A site that mixes exposed aromatic rings with charged side chains poses two problems at once: a binder has to cover the rings and still give nearby polar groups a partner. The target here, a YokE-like PH domain-containing protein from Leptospira, offers such a site to an 86-residue minibinder. All structures below, and every gain, loss or tie in binding, come from computation rather than measurement.

Target sequence: MQTSDQIKSQIQSLLTNHPEISVDVLFLYVPEFKILHQFLDENETIKGYCIGLLEGKQKKYTAGKWLLVLTKKQIHLLRNPMLGNPTHIPIDFAELQNTSTKLGWFFGQIHLETETETFRLIQIGKKDFQFFLPSLQSYLK

Starting binder: MDIDDFDFDEFTQEDLEEFKKEAVALADDKASIEEYKYRIRAFKKMLENADKIIKNLGLSDKEAKELIDLITKLYKSTKKELKKLQ

The two are predicted to dock like this:
Amino acid sequence: MQTSDQIKSQIQSLLTNHPEISVDVLFLYVPEFKILHQFLDENETIKGYCIGLLEGKQKKYTAGKWLLVLTKKQIHLLRNPMLGNPTHIPIDFAELQNTSTKLGWFFGQIHLETETETFRLIQIGKKDFQFFLPSLQSYLK
Amino acid sequence: MDIDDFDFDEFTQEDLEEFKKEAVALADDKASIEEYKYRIRAFKKMLENADKIIKNLGLSDKEAKELIDLITKLYKSTKKELKKLQ
């Protein structure tokens, strides 16, 4: 299990060319970043992230904004609501069957499909999404 | 599509439908300063090129008014939200 400081250091490294983004501010305002360290293996390297609304037909998952984290090992979908317990959905790259990304006028979208589930992340801020999209696309089928 | 590279002489019905779809979410979306700045620039360019959009799609007077009113409302509300962060 990694520490929260190890996670901050990885995110800081990803944002080297984007000094307008404060990692401390991200951790303050994005509650999923505060607990992310609990779900990453000690050698699991973060390659990118985005935040969007998890669109779903099932009532299984909490409504609201979710954090997607891309690592060398897998995709992590994470929700840390103000009320209730956090939810963590790990998706191995081998489980992905059909994936896509889309950029609209103002938002990005990610579609992730496994044999048993479909995950669609919408309303991803376009400027933030364009930032990590190449890394994300290199791991999607 | 990035607004800075868009050719409004080539604006299509699909472009309008995508804009309208996203517009529903824009009103309630809390965003970064950079996102708000991009949205404001995009709305301004769309208003500046509204005559091209109307002509290319053959919008009725009612449809044109509804589109302009929608973009104007989004522009004004986004400027307000940006000002709160600055």
């Amino acid at each position: 299990m990694q520490t929260s400081d190890q996670i901050k250091s990885q995110i800081q490294s990803l944002l080297t060319n984007h000094p307008e983004i404060s990692v401390d501010v991200l951790f303050l305002y994005v509650p999923e970043f505060k607990i992310l360290h609990q779900f990453l293996d000690e050698n699991e390297t973060i390659k990118g992230y985005c935040i969007g609304l998890l669109e779903g037909k099932q009532k299984k998952y909490t409504a609201g904004k979710w954090l997607l984290v891309l690592t060398k090992k897998q995709i992590h979908l994470l929700r840390n609501p103000m009320l209730g317990n956090p939810t963590h959905i790990p998706i191995d790259f081998a489980e992905l069957q059909n994936t896509s990304t889309k950029l609209g006028w103002f938002f990005g979208q990610i579609h992730l499909e496994t044999e048993t589930e479909t995950f669609r992340l919408i309303q991803i801020g376009k400027k933030d999404f364009q930032f990590f999209l190449p890394s994300l696309q290199s791991y999607l089928k | 599509m990035d607004i800075d590279d868009f050719d409004f002489d080539e604006f299509t019905q699909e472009d309008l439908e995508e804009f309208k779809k996203e517009a529903v979410a824009l009103a309630d979306d809390k965003a970064s300063i950079e996102e708000y700045k991009y949205r404001i620039r995009a709305f301004k360019k769309m208003l500046e090129n509204a005559d091209k959009i109307i002509k290319n799609l053959g919008l009725s007077d009612k449809e044109a008014k509804e589109l302009i009113d929608l973009i104007t409302k989004l522009y004004k509300s986004t400027k307000k939200e940006l000002k709160k962060l600055q």

A target loop displays Trp105, Phe106 and Phe107, and a nearby target helix carries Lys126, Lys127 and Asp128. The binder meets them with two helices and adjoining loops. Each candidate changes the binder and is compared with the reference, the best design so far.

## Candidate 1: position 35

Glu35Asp, in helix 2, is expected to give a stronger binder. Glutamate hydrogen-bonds to the backbone of target Lys126, Lys127 and Asp128, and aspartate keeps the first two bonds. The shorter acid may fit the start of this target helix better, though the contacts do not establish why. This becomes the reference.

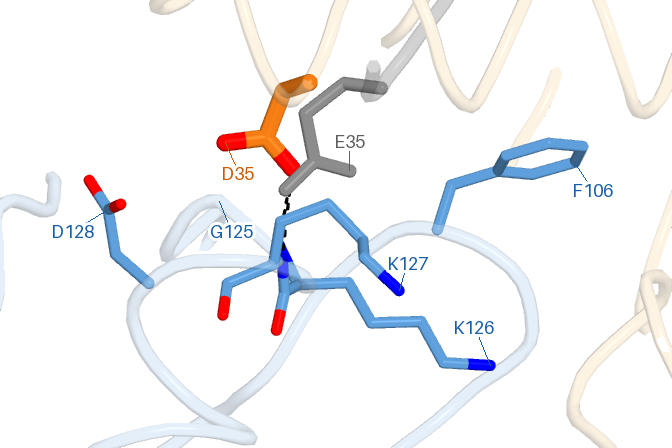
Glu35Asp beside target Lys126, Lys127 and Asp128, with the old side chain gray, the new one orange and target residues blue. The close-ups each come from a single predicted structure, whose polar contacts are dashed; the text counts only contacts that most of the models share.

## Candidate 2: position 32

With Ser32Tyr, in the loop between the helices, a weaker binder is expected. Serine only grazes target Asp128, whereas tyrosine rests against target Val30 and Ile51. Binder Glu22 and Tyr38 each lose a hydrogen bond to the aromatic loop's backbone, which may outweigh the new packing.

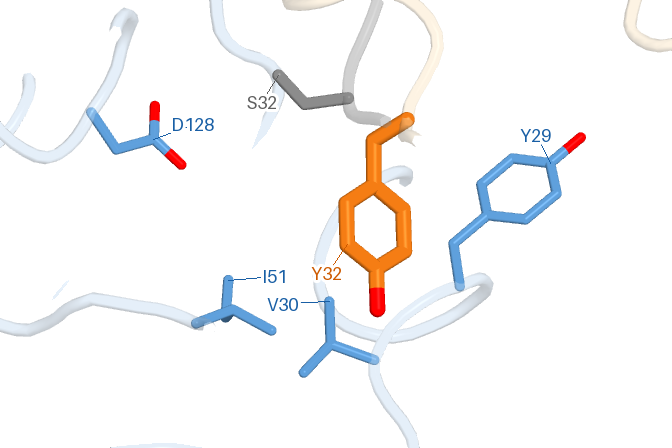
Ser32Tyr with target Val30, Ile51 and Asp128.

## Candidate 3: position 26

Leu26Lys, in helix 1, is expected to make a much weaker binder. Leucine lies against target Phe106 and Phe107; lysine leaves both and just brushes target Gln123. A charged side chain is probably a poor cover for these rings.

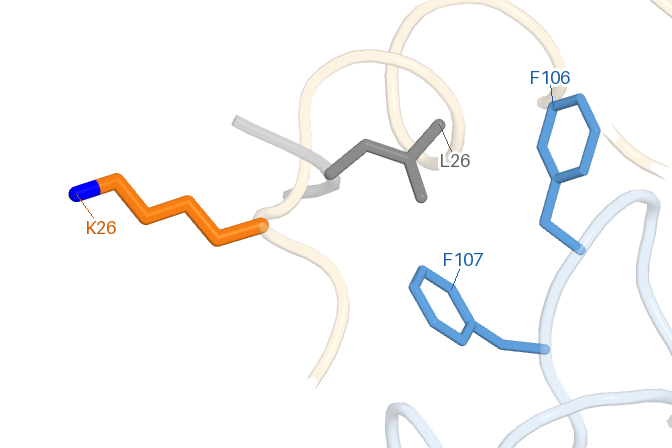
Leu26Lys with target Phe106 and Phe107.

## Candidate 4: position 15

The prediction for Asp15Leu, also in helix 1, is a far weaker binder. Aspartate packs against target Trp105 and hydrogen-bonds to it through the binder's backbone. The variant cannot be placed reliably on the target, so there are no new contacts to explain the loss.

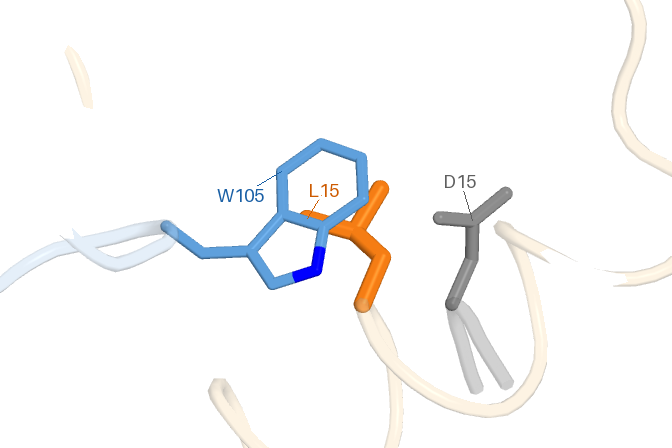
Asp15Leu, laid onto the earlier design's pose, with target Trp105.

## Candidate 5: position 34

Glu34Pro, near the start of helix 2, yields what is expected to be a stronger binder. Proline keeps the contact with target Glu20 and adds target Ile21. Binder Ser32 gains a hydrogen bond to target Asp128, and binder Asp2 a salt bridge to target Lys127. Proline often suits a helix's first turn, and removing an acid beside Glu20 may also help. The change joins the reference.

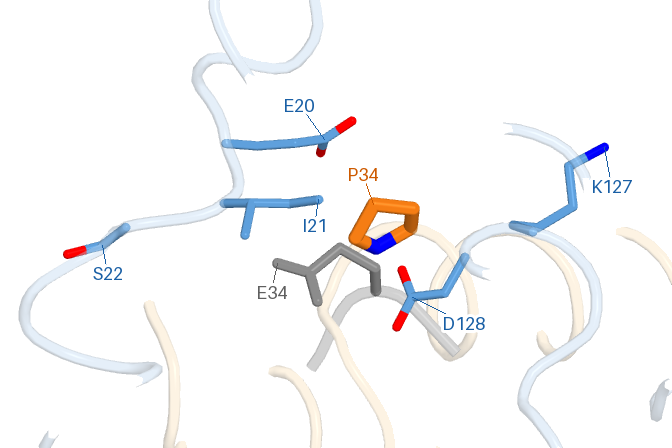
Glu34Pro with target Glu20 and Ile21.

## Candidate 6: positions 2 and 3

Together, Asp2Glu and Ile3Leu in the N-terminal loop are expected to produce a stronger binder. Where aspartate pairs only with target Lys127, the longer glutamate also pairs with target Lys126 and hydrogen-bonds to target Gln130. Leucine keeps isoleucine's contact with target Trp105 and adds target Phe106. Either change could be responsible, and both are carried forward.

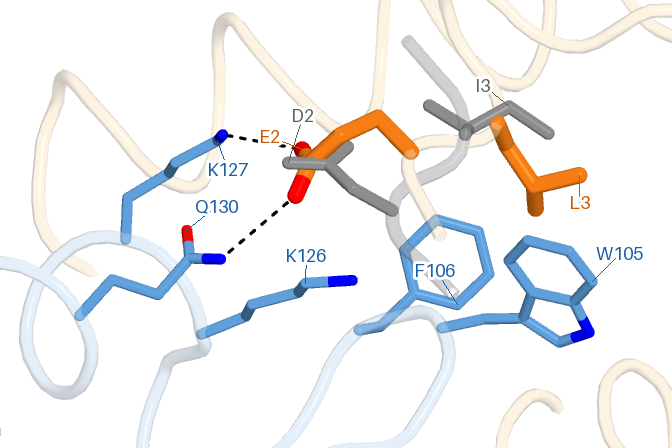
Asp2Glu and Ile3Leu with target Trp105, Phe106, Lys126, Lys127 and Gln130.

## Candidate 7: position 18

Glu18Leu, in helix 1, leaves expected binding about the same. Both side chains touch target Trp105, and leucine adds target Gly104. Extra nonpolar surface seems to bring little here, and the reference keeps glutamate.

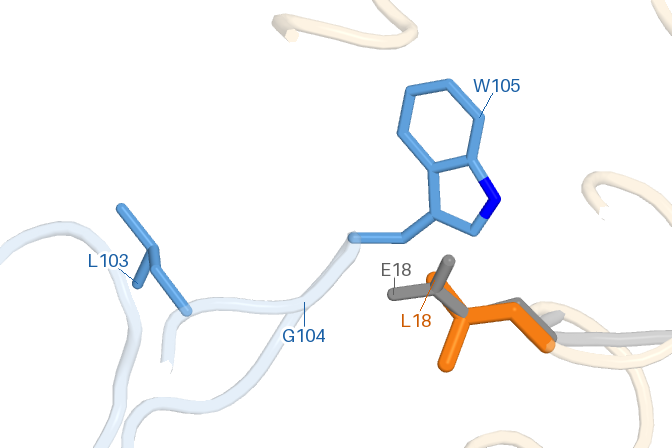
Glu18Leu with target Gly104 and Trp105.

## Candidate 8: positions 22 and 32

Combining Glu22Ser, in helix 1, with Ser32His is expected to give a much weaker binder. Glutamate hydrogen-bonds to the backbone of target Trp105, Phe106 and Phe107, while serine merely touches Phe107. Histidine preserves position 32's bond to target Asp128 and adds packing. The missing backbone bonds are a plausible cause, but the pair does not separate the two effects.

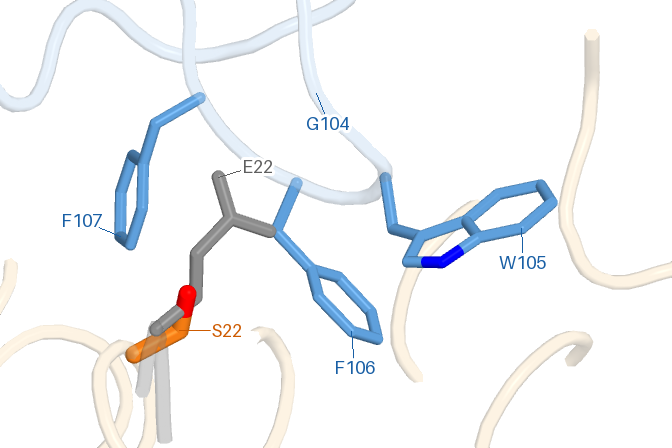
Glu22Ser with target Gly104, Trp105, Phe106 and Phe107.

## Candidate 9: position 22

A far weaker binder is expected from Glu22Lys. The binder shifts, and lysine leaves the aromatic loop for target Asn80, Pro81 and Met82. A carboxylate can accept hydrogen bonds from several backbone NH groups at once, which neither lysine's amine nor the short serine can match. That probably makes Glu22 an anchor.

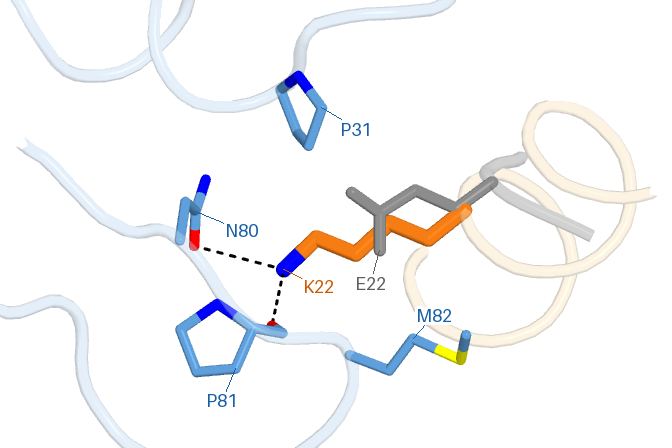
Glu22Lys, with the old binder laid onto the new pose, beside target Asn80, Pro81 and Met82.

## Candidate 10: positions 39 and 42

Arg39Pro with Ala42Gly, both in helix 2, is expected to be a much weaker binder. Both original residues pack against target Phe106; proline still does, but glycine hardly reaches it. The pose moves, and binder Glu22 and Leu26 lose that ring too. Proline and glycine both tend to destabilize the middle of a helix, so either may contribute.

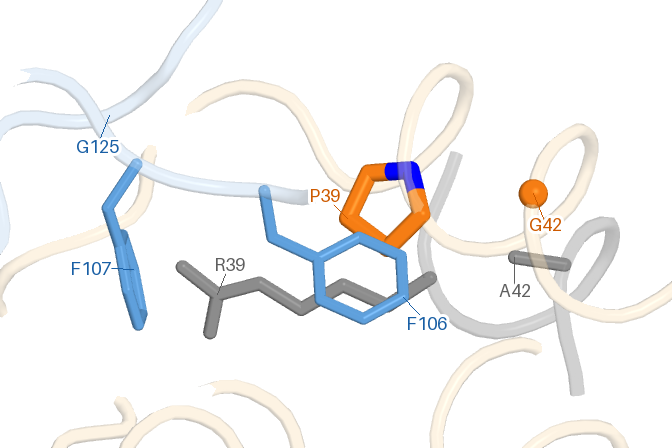
Arg39Pro and Ala42Gly with target Phe106, Phe107 and Gly125.

## Candidate 11: position 35

For Asp35Pro, the expectation is a far weaker binder. In the current reference, aspartate hydrogen-bonds to the backbone of target Lys126, Lys127 and Asp128. Proline only packs against Lys127. The free NH groups at the start of a helix welcome an acid, and proline's side chain offers them no acceptor, which likely explains the loss.

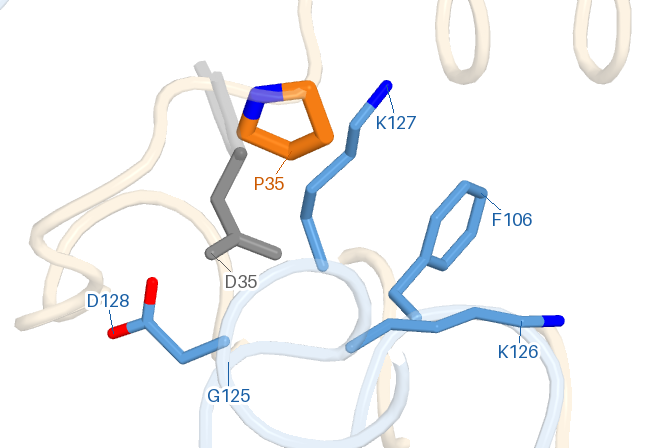
Asp35Pro with target Gly125, Lys126, Lys127 and Asp128.

## Candidate 12: position 2

Glu2Ile is expected to result in a weaker binder. Salt bridges to target Lys126 and Lys127 and the hydrogen bond to target Gln130 give way to a faint contact with Lys126. This suggests that the acid contributes, though it does not show how much of candidate 6's gain came from lengthening it.

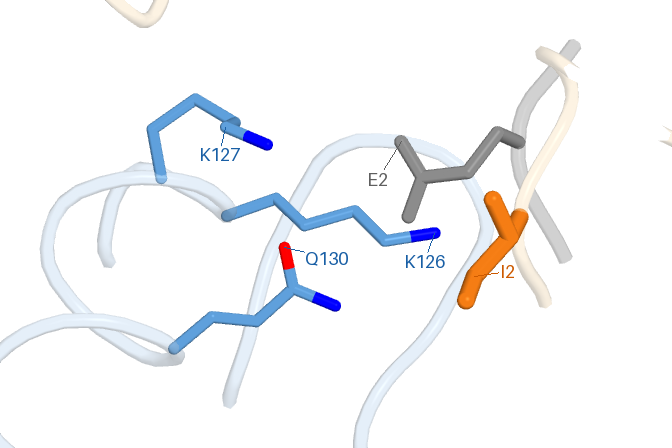
Glu2Ile with target Lys126, Lys127 and Gln130.

## Candidate 13: position 39

Arg39Leu makes for a much weaker binder in the prediction. Arginine packs against target Phe106, and the leucine variant has no dependable pose. Leucine is comfortable in helices, so arginine may offer something specific, such as its reach or flat charged group, but the contacts cannot confirm this.

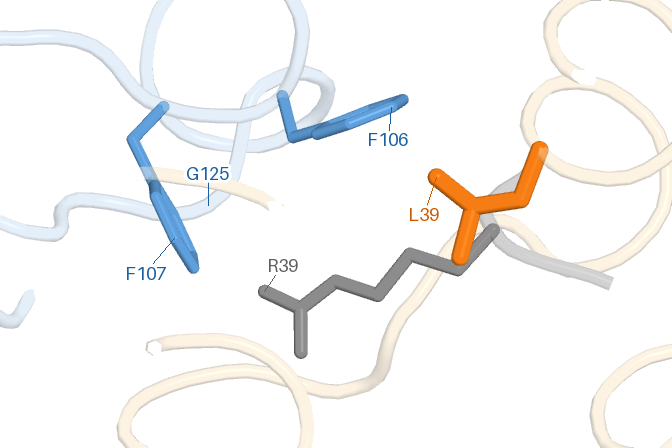
Arg39Leu with target Phe106, Phe107 and Gly125.

## Candidate 14: position 33

With Ile33Tyr, at the start of helix 2, the design is expected to be a far weaker binder. Isoleucine rests on target Glu20, while tyrosine only skims it and target Ile21 and Lys127. Binder Glu2, Asp29 and Ser32 each lose a polar contact, suggesting that the ring disturbs the surrounding fit.

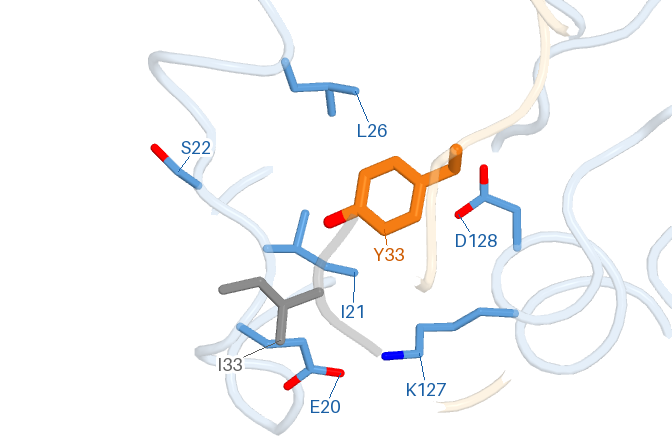
Ile33Tyr, with the old binder laid onto the new pose, beside target Glu20, Ile21 and Lys127.

## Candidate 15: positions 19 and 35

Phe19Val, in helix 1, and Asp35Tyr together give an expected binder that is much weaker. The pair shrinks a side chain that covers target Phe106 and removes the acid bonded to the target helix. No trustworthy pose emerges, and the loss cannot be assigned to either change alone.

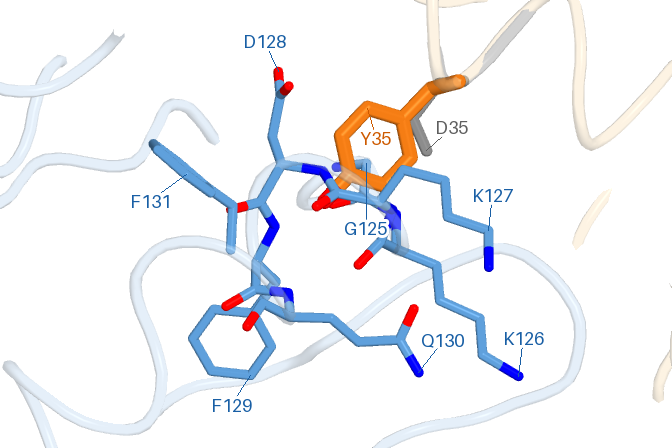
Asp35Tyr, laid onto the earlier design's pose, with target Gly125, Lys126, Lys127 and Asp128.

## Candidate 16: position 30

Lys30Ala, in the connecting loop, is expected to leave a far weaker binder. Lysine scarcely contacts target Lys65, whereas alanine packs against it and target Ile51. These local contacts do not explain the result. Farther away, binder Glu2 loses both salt bridges and binder Leu3 leaves target Trp105, so the effect may be indirect.

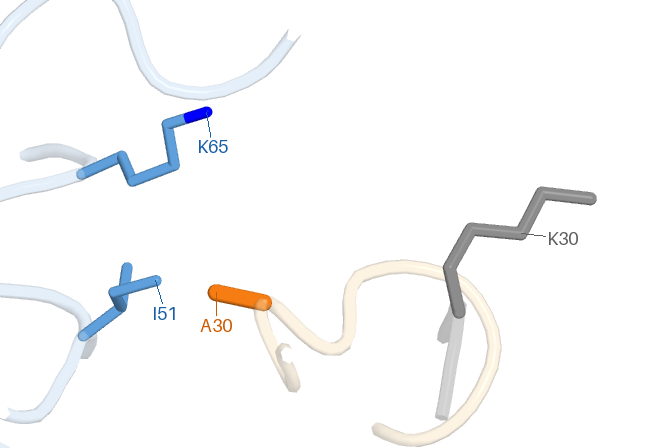
Lys30Ala, with the old binder laid onto the new pose, beside target Ile51 and Lys65.

## Candidate 17: positions 3 and 33

A much weaker binder is expected when Leu3Trp accompanies Ile33Asn. Tryptophan keeps leucine's contact with target Trp105 but loses target Phe106, and asparagine trades target Glu20 for a marginal contact with target Gly125. The binder shifts, and its Glu2 loses its salt bridges and hydrogen bond. Either change could have upset the fit.

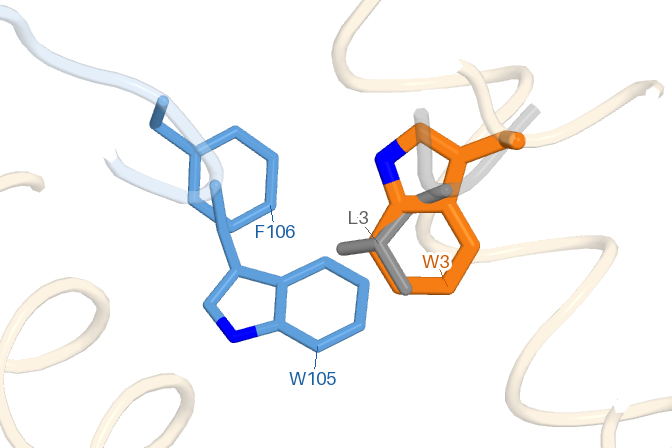
Leu3Trp with target Trp105 and Phe106.

## Candidate 18: position 15

Asp15Leu, now made on the current reference, is again expected to be a far weaker binder. The backbone hydrogen bond to target Trp105 survives, but the packing against it does not. Binder Glu2 also loses target Lys126, and binder Glu22 its packing on target Phe106. Aspartate may help position this region, though how remains unclear.

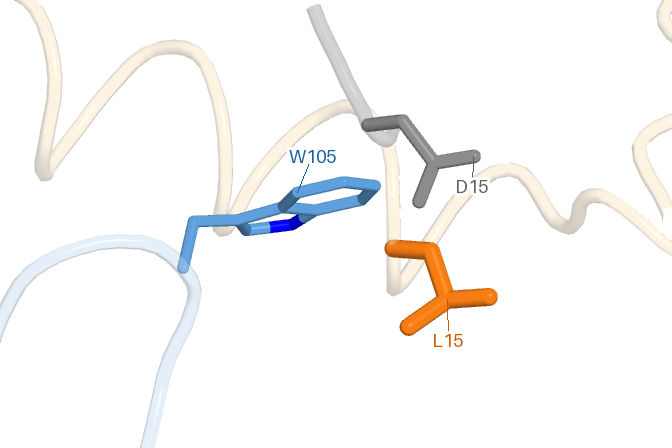
Asp15Leu with target Trp105.

## What this target wants

The best design is candidate 6, which carries Asp2Glu, Ile3Leu, Glu34Pro and Glu35Asp. It is expected to be a much stronger binder than the start, and its interface is predicted with confidence.

Final binder: MELDDFDFDEFTQEDLEEFKKEAVALADDKASIPDYKYRIRAFKKMLENADKIIKNLGLSDKEAKELIDLITKLYKSTKKELKKLQ

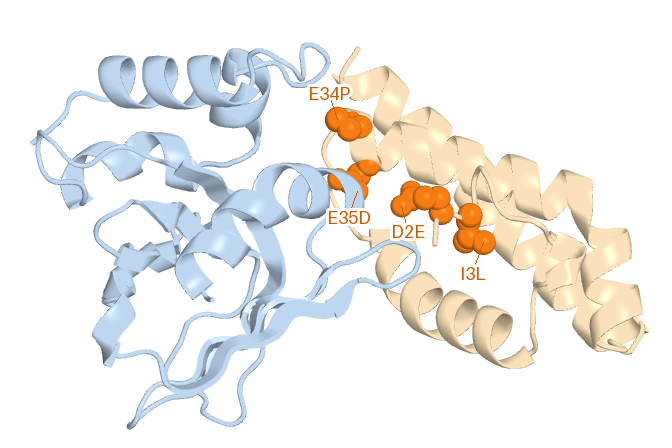
The whole final complex, with the target pale blue, the binder pale orange and side chains that differ from the start as orange spheres.

The predictions favor acids where the target offers hydrogen-bond donors: binder Glu22 at the backbone of the aromatic loop, Asp35 at the start of the target helix, and Glu2 beside target Lys126 and Lys127.

They also favor keeping the target's rings covered. Binder Leu3, Phe19 and Leu26 supply nonpolar surface, with Tyr38, Arg39, Ala42 and Phe43 also packing against target Phe106, although of these only positions 26 and 39 are changed in isolation. Near target Glu20 and Ile21, the preferred binder residues are Ile33 and Pro34. Binder Asp15 and Lys30 are worth keeping even though their roles are unclear, while position 18 accepts glutamate or leucine.

The predictions argue against lysine at binder positions 22 and 26, tyrosine at 32 or 33, and proline at 35. They also warn against adding nonpolar contacts for their own sake, since several candidates gain local packing while losing polar bonds elsewhere and are expected to be weaker binders.